Designing a helical minibinder for a Formosa replication protein

An exposed site that mixes aromatic rings with positive charges poses two chemical problems at once. A binder has to cover the nonpolar surface closely while leaving the polar groups with partners, whether protein or water. Such a site was presented by the replication protein from Formosa sp. Hel3_A1_48, whose sequence here may represent a single domain. All structures and binding effects below were computed, so however plausible, they remain untested predictions.

Target sequence: MEINKQYASWLNTYKWNYFITLRSNYKYNYMTVRTWMKNLFNKQTSVTRVFFATERDKGDWKSNHTHVLISSKKTITYSELKKTFSCSVGDYQIINDNEGVTKYVTKFMGKNIDYGFKGDF

Starting binder, 73 residues: NKIAELRKELEKIAKRLANKGKKKGDSIAKVLPKMTPEMNKAAKKIIGNDEDQLEVYYDMVMELMDIVIVEMQ

In silico complex, binder last:
Amino acid sequence: MEINKQYASWLNTYKWNYFITLRSNYKYNYMTVRTWMKNLFNKQTSVTRVFFATERDKGDWKSNHTHVLISSKKTITYSELKKTFSCSVGDYQIINDNEGVTKYVTKFMGKNIDYGFKGDF
Amino acid sequence: NKIAELRKELEKIAKRLANKGKKKGDSIAKVLPKMTPEMNKAAKKIIGNDEDQLEVYYDMVMELMDIVIVEMQ
């Protein structure tokens, strides 16, 4: 059984409120993503947990992007998330399909991606 | 040191939960959600709210989840 399906099932046991994509003009590593998540927790105190997966843009060797699942006790608007990060925030979605989004962000685990979590698991 | 103590405790938790899940015939999907509550409790006790040590903790949990998945396959 593929490892990504096991992580998708695990993540689906939590309620996720927001999906976003983070991008930078510069290539970045896992430690940068950890810093972005620390800043999110510091600036948006209603955030309780995040899962993040960094993958390379299709056909774009210069950049990658990070998918983030966010659980929050309160509403967080796209404008508030944009102010939180020093990088570009795209693909802001209020999650209606928890199973679909958890499958999506874990699809390439065990391949060329980095992933992590923070918060109340 | 506290990180070494924590790693030993997390490994014990992972091993116990994987073995219990195997005996019960539980899927990996049932075992993984049980790991984080117990491991979070151990981390709070051993390293408290130390932010730098908590970052190491998150990495250790991910490593142990990978190990449990392999062990239970």
């Amino acid at each position: 059984m593929e490892i990504n399906k096991q992580y998708a099932s695990w993540l689906n046991t939590y309620k996720w409120n927001y999906f976003i994509t983070l991008r930078s003009n510069y290539k970045y590593n896992y430690m940068t993503v950890r810093t972005w998540m620390k800043n999110l927790f510091n600036k948006q105190t209603s955030v309780t947990r995040v899962f993040f997966a960094t993958e390379r843009d299709k056909g774009d060797w210069k950049s990658n992007h990070t998918h983030v699942l966010i659980s929050s006790k309160k509403t967080i608007t796209y404008s508030e998330l944009k102010k939180t990060f020093s990088c570009s925030v795209g693909d802001y979605q209020i999650i209606n399909d928890n199973e679909g989004v958890t499958k999506y962000v874990t699809k390439f685990m065990g391949k060329n991606i980095d992933y992590g979590f923070k918060g109340d698991f | 040191n506290k990180i070494a103590e924590l790693r030993k405790e997390l490994e014990k938790i992972a091993k116990r939960l994987a073995n219990k899940g195997k005996k019960k015939g539980d899927s990996i999907a049932k075992v993984l959600p049980k790991m984080t509550p117990e491991m979070n409790k151990a981390a709070k006790k051993i390293i408290g709210n130390d932010e730098d040590q908590l970052e190491v903790y998150y990495d250790m949990v991910m490593e142990l989840m990978d190990i449990v998945i392999v062990e239970m396959q």

The starting binder used its second helix to contact the target's Q6, W10 and F121. Its third helix brought nonpolar side chains to the target's Y7, W10 and F117, and acidic ones to the target's R34 and K118. Each design was made from the best one so far, called the template, and was compared with it. Edits always refer to the binder.

1. The first edit was P33I, in the second helix, where the proline lay against the target's W10. The P33I variant was predicted to engage the target far more strongly than the starting binder did, and it became the template. Isoleucine kept the contact with W10 and also reached the target's T13. The wider coverage probably helped, as may the removal of proline, which cannot donate a backbone hydrogen bond within a helix.

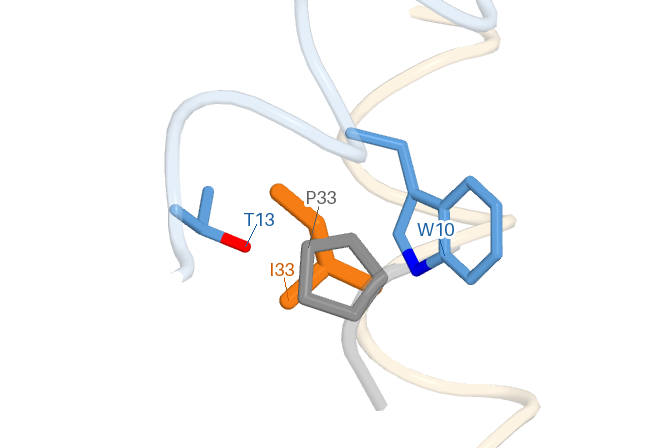
P33I beside the target's W10 and T13, with the old side chain in gray, the new one in orange and target residues in blue. Each close-up shows one of several predicted models, with close polar atoms joined by dashes; the discussion ignores those that don't recur across predictions.

2. M65L changed a third-helix methionine that touched the target's Y7 and W10. With M65L, the binder was expected to bind much less tightly, so the template was unchanged. Leucine touched W10 alone, and the binder's D59 stopped packing against the target's Y30. A slender, flexible methionine apparently fitted between the two rings in a way that the shorter, branched leucine could not.

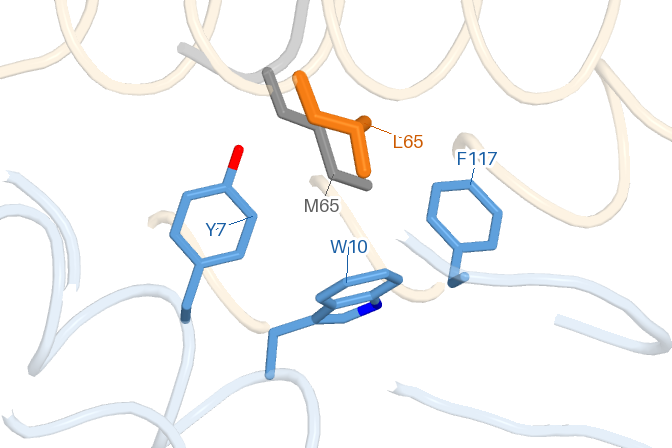
M65L with the target's Y7, W10 and F117.

3. E55M/I67E altered two positions in the third helix. E55 formed salt bridges with the target's R34 and K118 and lay against its K38, while I67 had no lasting target contact. In this binder, the pair was a predicted setback for binding and was dropped. M55 merely rested on R34, and E67 stayed clear of the target. Removing an acid from a basic patch was a likely cost, although glutamate at 67 could also have disturbed the binder's own fold.

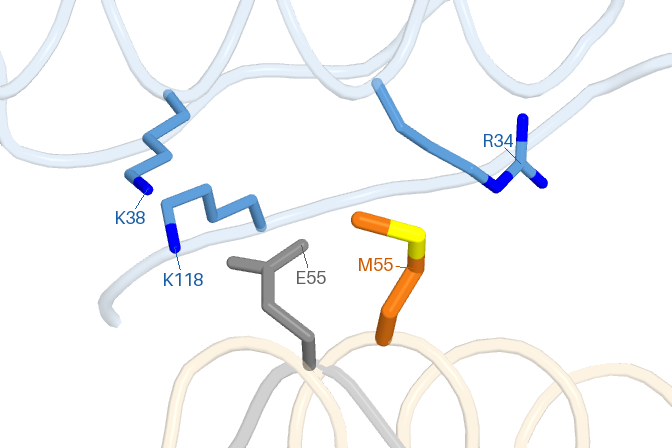
E55M with the target's R34, K38 and K118.

4. I28H replaced a second-helix isoleucine that rested on the target's Q6. When this edit was made, computed binding went down sharply, and isoleucine was retained. Histidine still touched Q6 and added a contact with the target's M1, so the contacts alone did not explain the loss. A bulky polar side chain may have been awkward to accommodate here.

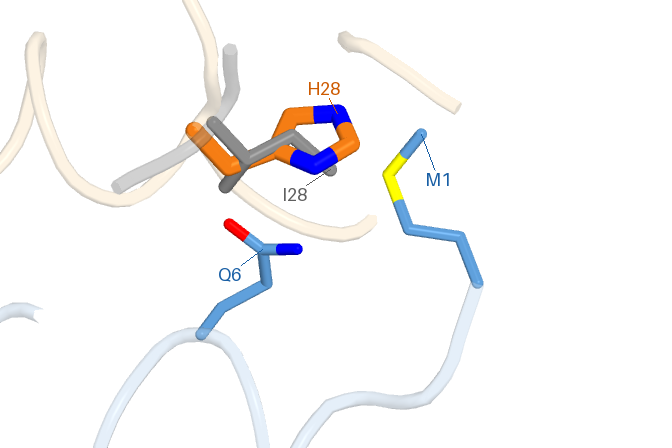
I28H with the target's M1 and Q6.

5. Y58K/D66S edited the third helix. Y58 lay against the target's R34, F117 and K118 and hydrogen-bonded to the backbone of its G119, while D66 hydrogen-bonded to the target's Y7 and Y115. Once the pair was introduced, modelled binding weakened greatly, and neither edit was kept. K58 lost the tyrosine's contacts and put a positive charge near K118, and the binder's E55 lost its salt bridge to that same lysine. S66 held on to Y7 but not Y115. Charge repulsion was a plausible cause, though the two edits were not separated.

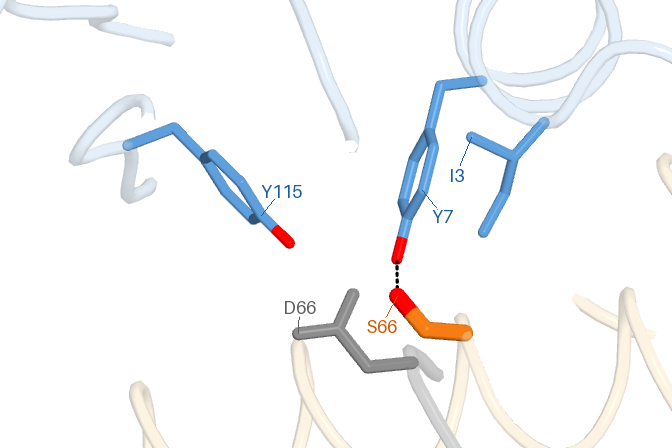
D66S with the target's I3, Y7 and Y115.

6. L32H changed a second-helix leucine in contact with the target's Q6 and W10. The L32H variant was predicted to engage the target far less strongly than the template did, and it was discarded. Its position on the target could not be modelled reliably, so no new contacts could be assigned. The surface beside the tryptophan probably favored an aliphatic side chain over a polar ring.

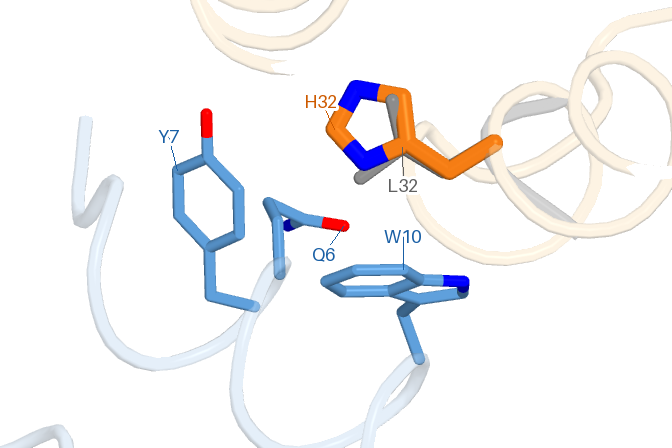
L32H, overlaid on the template's pose, with the target's Q6, Y7 and W10.

7. N40W/E55D edited both contact helices. N40, in the second, hydrogen-bonded to the backbone of the target's F121, and E55 paired with the target's R34 and K118 while touching its K38. With both edits, the binder was expected to bind more tightly, and this design became the template. W40 found no stable contact on the target, whereas D55 lay against R34 and formed a salt bridge with K38. The shorter acid may have suited the basic patch better, but neither edit was tested alone.

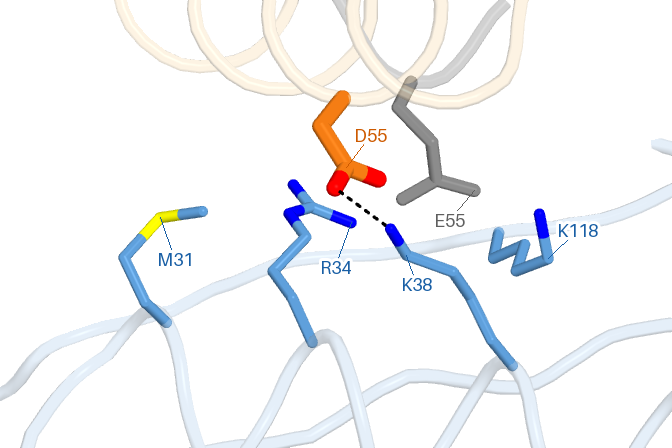
E55D with the target's M31, R34, K38 and K118.

8. In A29P/E51K, the second-helix alanine had touched the target's S9, and the third-helix glutamate had only grazed the target's K38 and K118. Together, the edits were a large predicted setback for binding, and the template stood. P29 touched both S9 and the target's W10, while K51 made no lasting contact. Elsewhere, the binder's D55 lost its packing on the target's R34, and D66 lost a backbone hydrogen bond involving the target's Y7. Proline may have distorted the helix, although the charge reversal could have contributed.

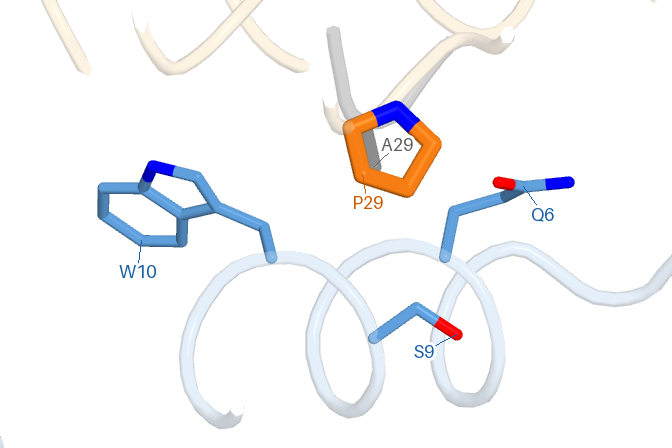
A29P with the target's Q6, S9 and W10.

9. I28Q/Y58F replaced the isoleucine on the target's Q6 and the tyrosine that met the target's R34, F117, K118 and G119. When both edits were made, computed binding went down steeply, so neither was carried forward. No dependable model of the complex emerged. Phenylalanine lacked a hydroxyl for hydrogen bonding, and glutamine, like histidine before it, put a sizeable polar group at 28. Either could have been responsible.

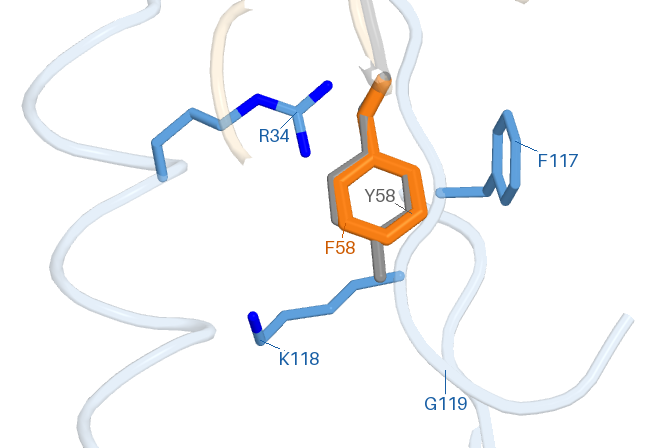
Y58F, overlaid on the template's pose, with the target's R34, F117, K118 and G119.

10. W40R replaced the second-helix tryptophan, which had no stable target contact. After this edit, predicted binding stayed about the same, and the template kept W40. Arginine only brushed the target's G119, D120 and F121. The binder's D52 gained a salt bridge with the target's K38, while its Q73 lost a hydrogen bond to the backbone of the target's M1. That two such different side chains served equally suggested that position 40 was peripheral.

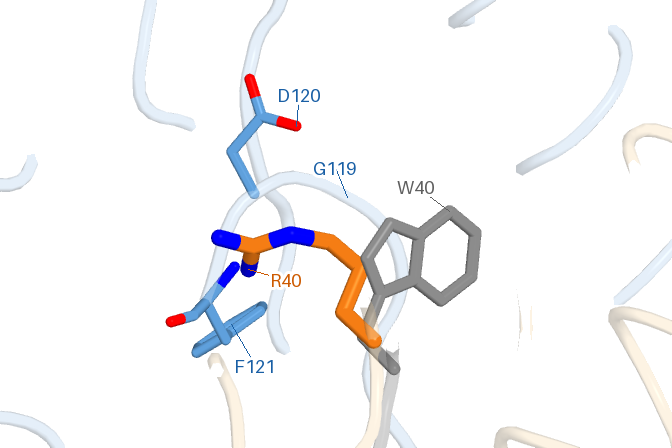
W40R with the target's G119, D120 and F121.

11. I28G removed the side chain that rested on the target's Q6. The I28G variant was predicted to engage the target about as strongly as the template did, and it was not adopted. G28 and the binder's A29 both formed backbone hydrogen bonds with Q6, and the binder's L32 gained contact with the target's Y7. These may have offset the lost packing. Isoleucine thus seemed dispensable, and histidine had more likely suffered from what it added than from what it displaced.

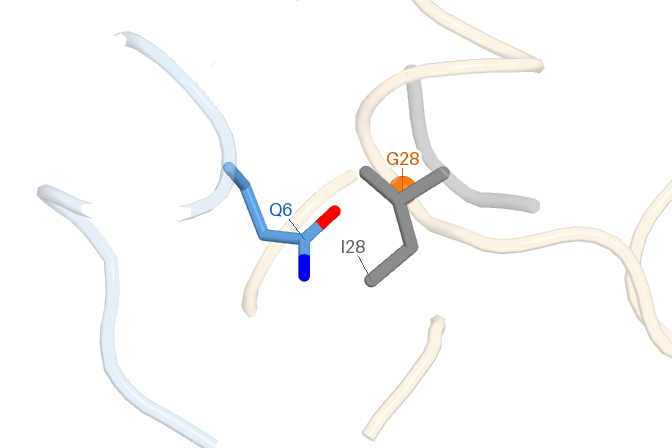
I28G with the target's Q6.

12. M65F placed a ring where methionine touched the target's Y7 and W10. With M65F, the binder was expected to bind less tightly, so methionine stayed. Phenylalanine touched both aromatic residues, but the binder's neighboring D66 lost its backbone hydrogen bond with Y7. The rigid ring may have shifted the helix. Taken with M65L, this suggested that shape mattered here as well as hydrophobicity.

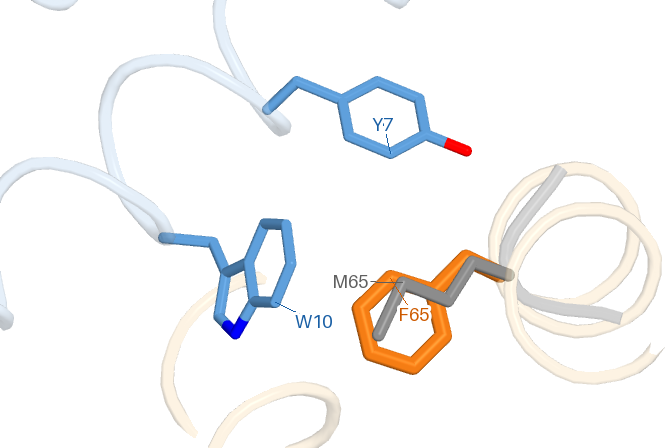
M65F with the target's Y7 and W10.

13. I33L/E51K changed the isoleucine, which in this template rested on the target's T13, and the glutamate at the fringe of the target's K38 and K118. The pair was predicted to be neutral for binding and was left out. L33 lay against the target's Y14 instead, and K51 only skimmed K38. One nonpolar contact seemed to substitute for another. Because E51K was tolerated here, proline became the likelier cause of the loss in design 8.

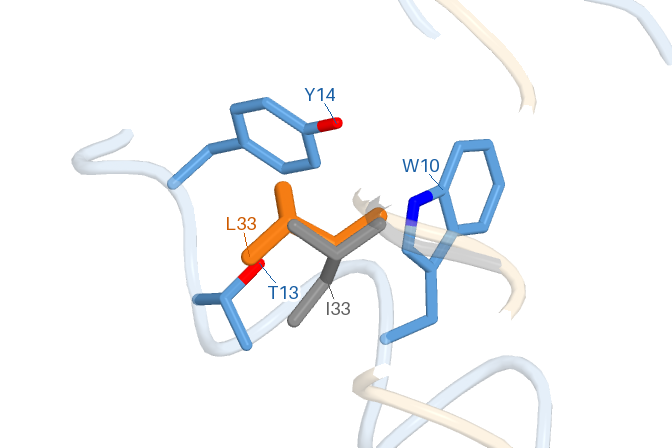
I33L with the target's W10, T13 and Y14.

14. I33K/Y58E replaced the isoleucine on the target's T13 and the tyrosine that contacted the target's R34, F117, K118 and G119. When the two edits were made, computed binding went up, giving a new template. K33 lay along T13 and the target's Y14 and hydrogen-bonded to both the side chain and the backbone of T13. E58 formed salt bridges with R34 and K118 while still packing against F117 and K118. Both residues could offer methylene groups for packing and a charged tip for polar partners, which may explain the gain, though their shares were unknown.

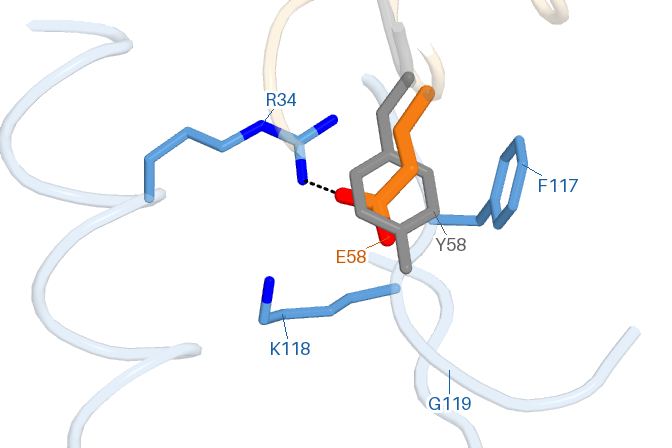
Y58E with the target's R34, F117, K118 and G119.

15. D59E lengthened a third-helix acid that formed a salt bridge with the target's R34 and both packed against and hydrogen-bonded to its Y30. With this edit introduced, modelled binding stayed about the same, and aspartate was retained. Glutamate preserved the salt bridge and the packing but lost the hydrogen bond. Charge probably mattered more here than exact length.

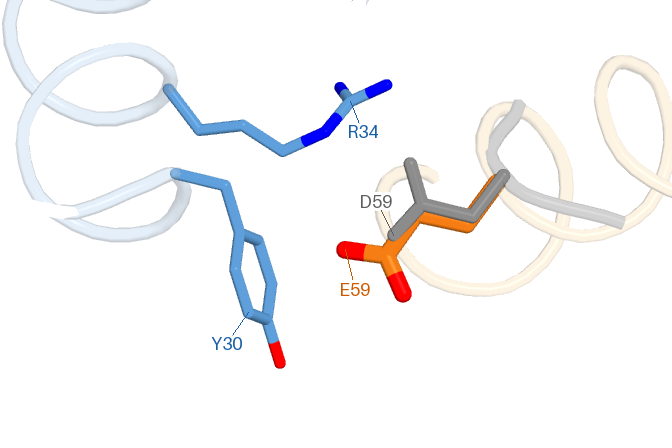
D59E with the target's Y30 and R34.

16. D66I replaced the aspartate that hydrogen-bonded to the target's Y7 and Y115. The D66I variant was predicted to engage the target about as strongly as the template did, which left the template in place. Isoleucine gave up those bonds and settled against the target's I3 and Y7, and the binder's M62 gained contact with the target's W10, among other small shifts. Nonpolar packing apparently made up for the lost hydrogen bonds.

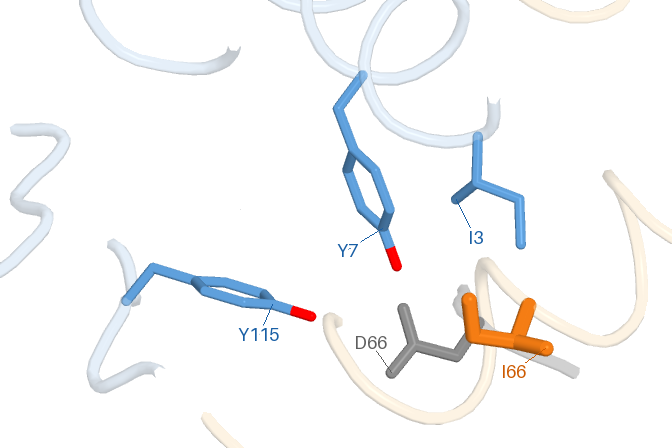
D66I with the target's I3, Y7 and Y115.

The best design overall was design 14, which differed from the start by P33K/N40W/E55D/Y58E. It was predicted to bind far better than the starting binder, and its interface was modelled with confidence.

Final binder: NKIAELRKELEKIAKRLANKGKKKGDSIAKVLKKMTPEMWKAAKKIIGNDEDQLDVYEDMVMELMDIVIVEMQ

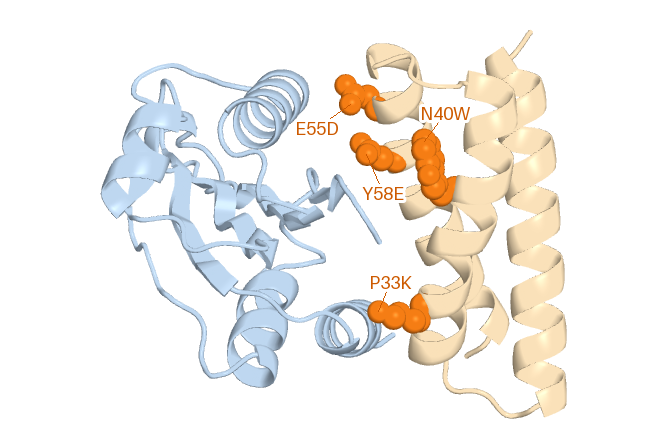
The whole final complex, with the target in pale blue, the binder in pale orange and the side chains that differ from the start as orange spheres.

For this target, the predictions favored well-fitted nonpolar side chains over the aromatic surface of Y7, W10 and F117. The binder's L32, V61, M62, M65 and I69 supplied them, although only 32 and 65 were varied. Leucine was preferred to histidine at 32, and methionine to both leucine and phenylalanine at 65. At binder position 33, isoleucine, leucine and lysine, all able to reach the target's T13 or Y14, featured in better-predicted designs than proline did.

Opposite the target's R34, K38 and K118, the predictions favored acids at binder positions 55, 58 and 59, with either length acceptable at 59, although the evidence at 55 and 58 came from paired edits. Position 66 accepted either hydrogen-bonding aspartate or nonpolar isoleucine, position 28 accepted isoleucine or glycine, and positions 40 and 51 appeared permissive. The predictions argued against a bulky polar residue at 28 and, less certainly, against proline at 29, loss of the acid at 55 and a positive charge at 58.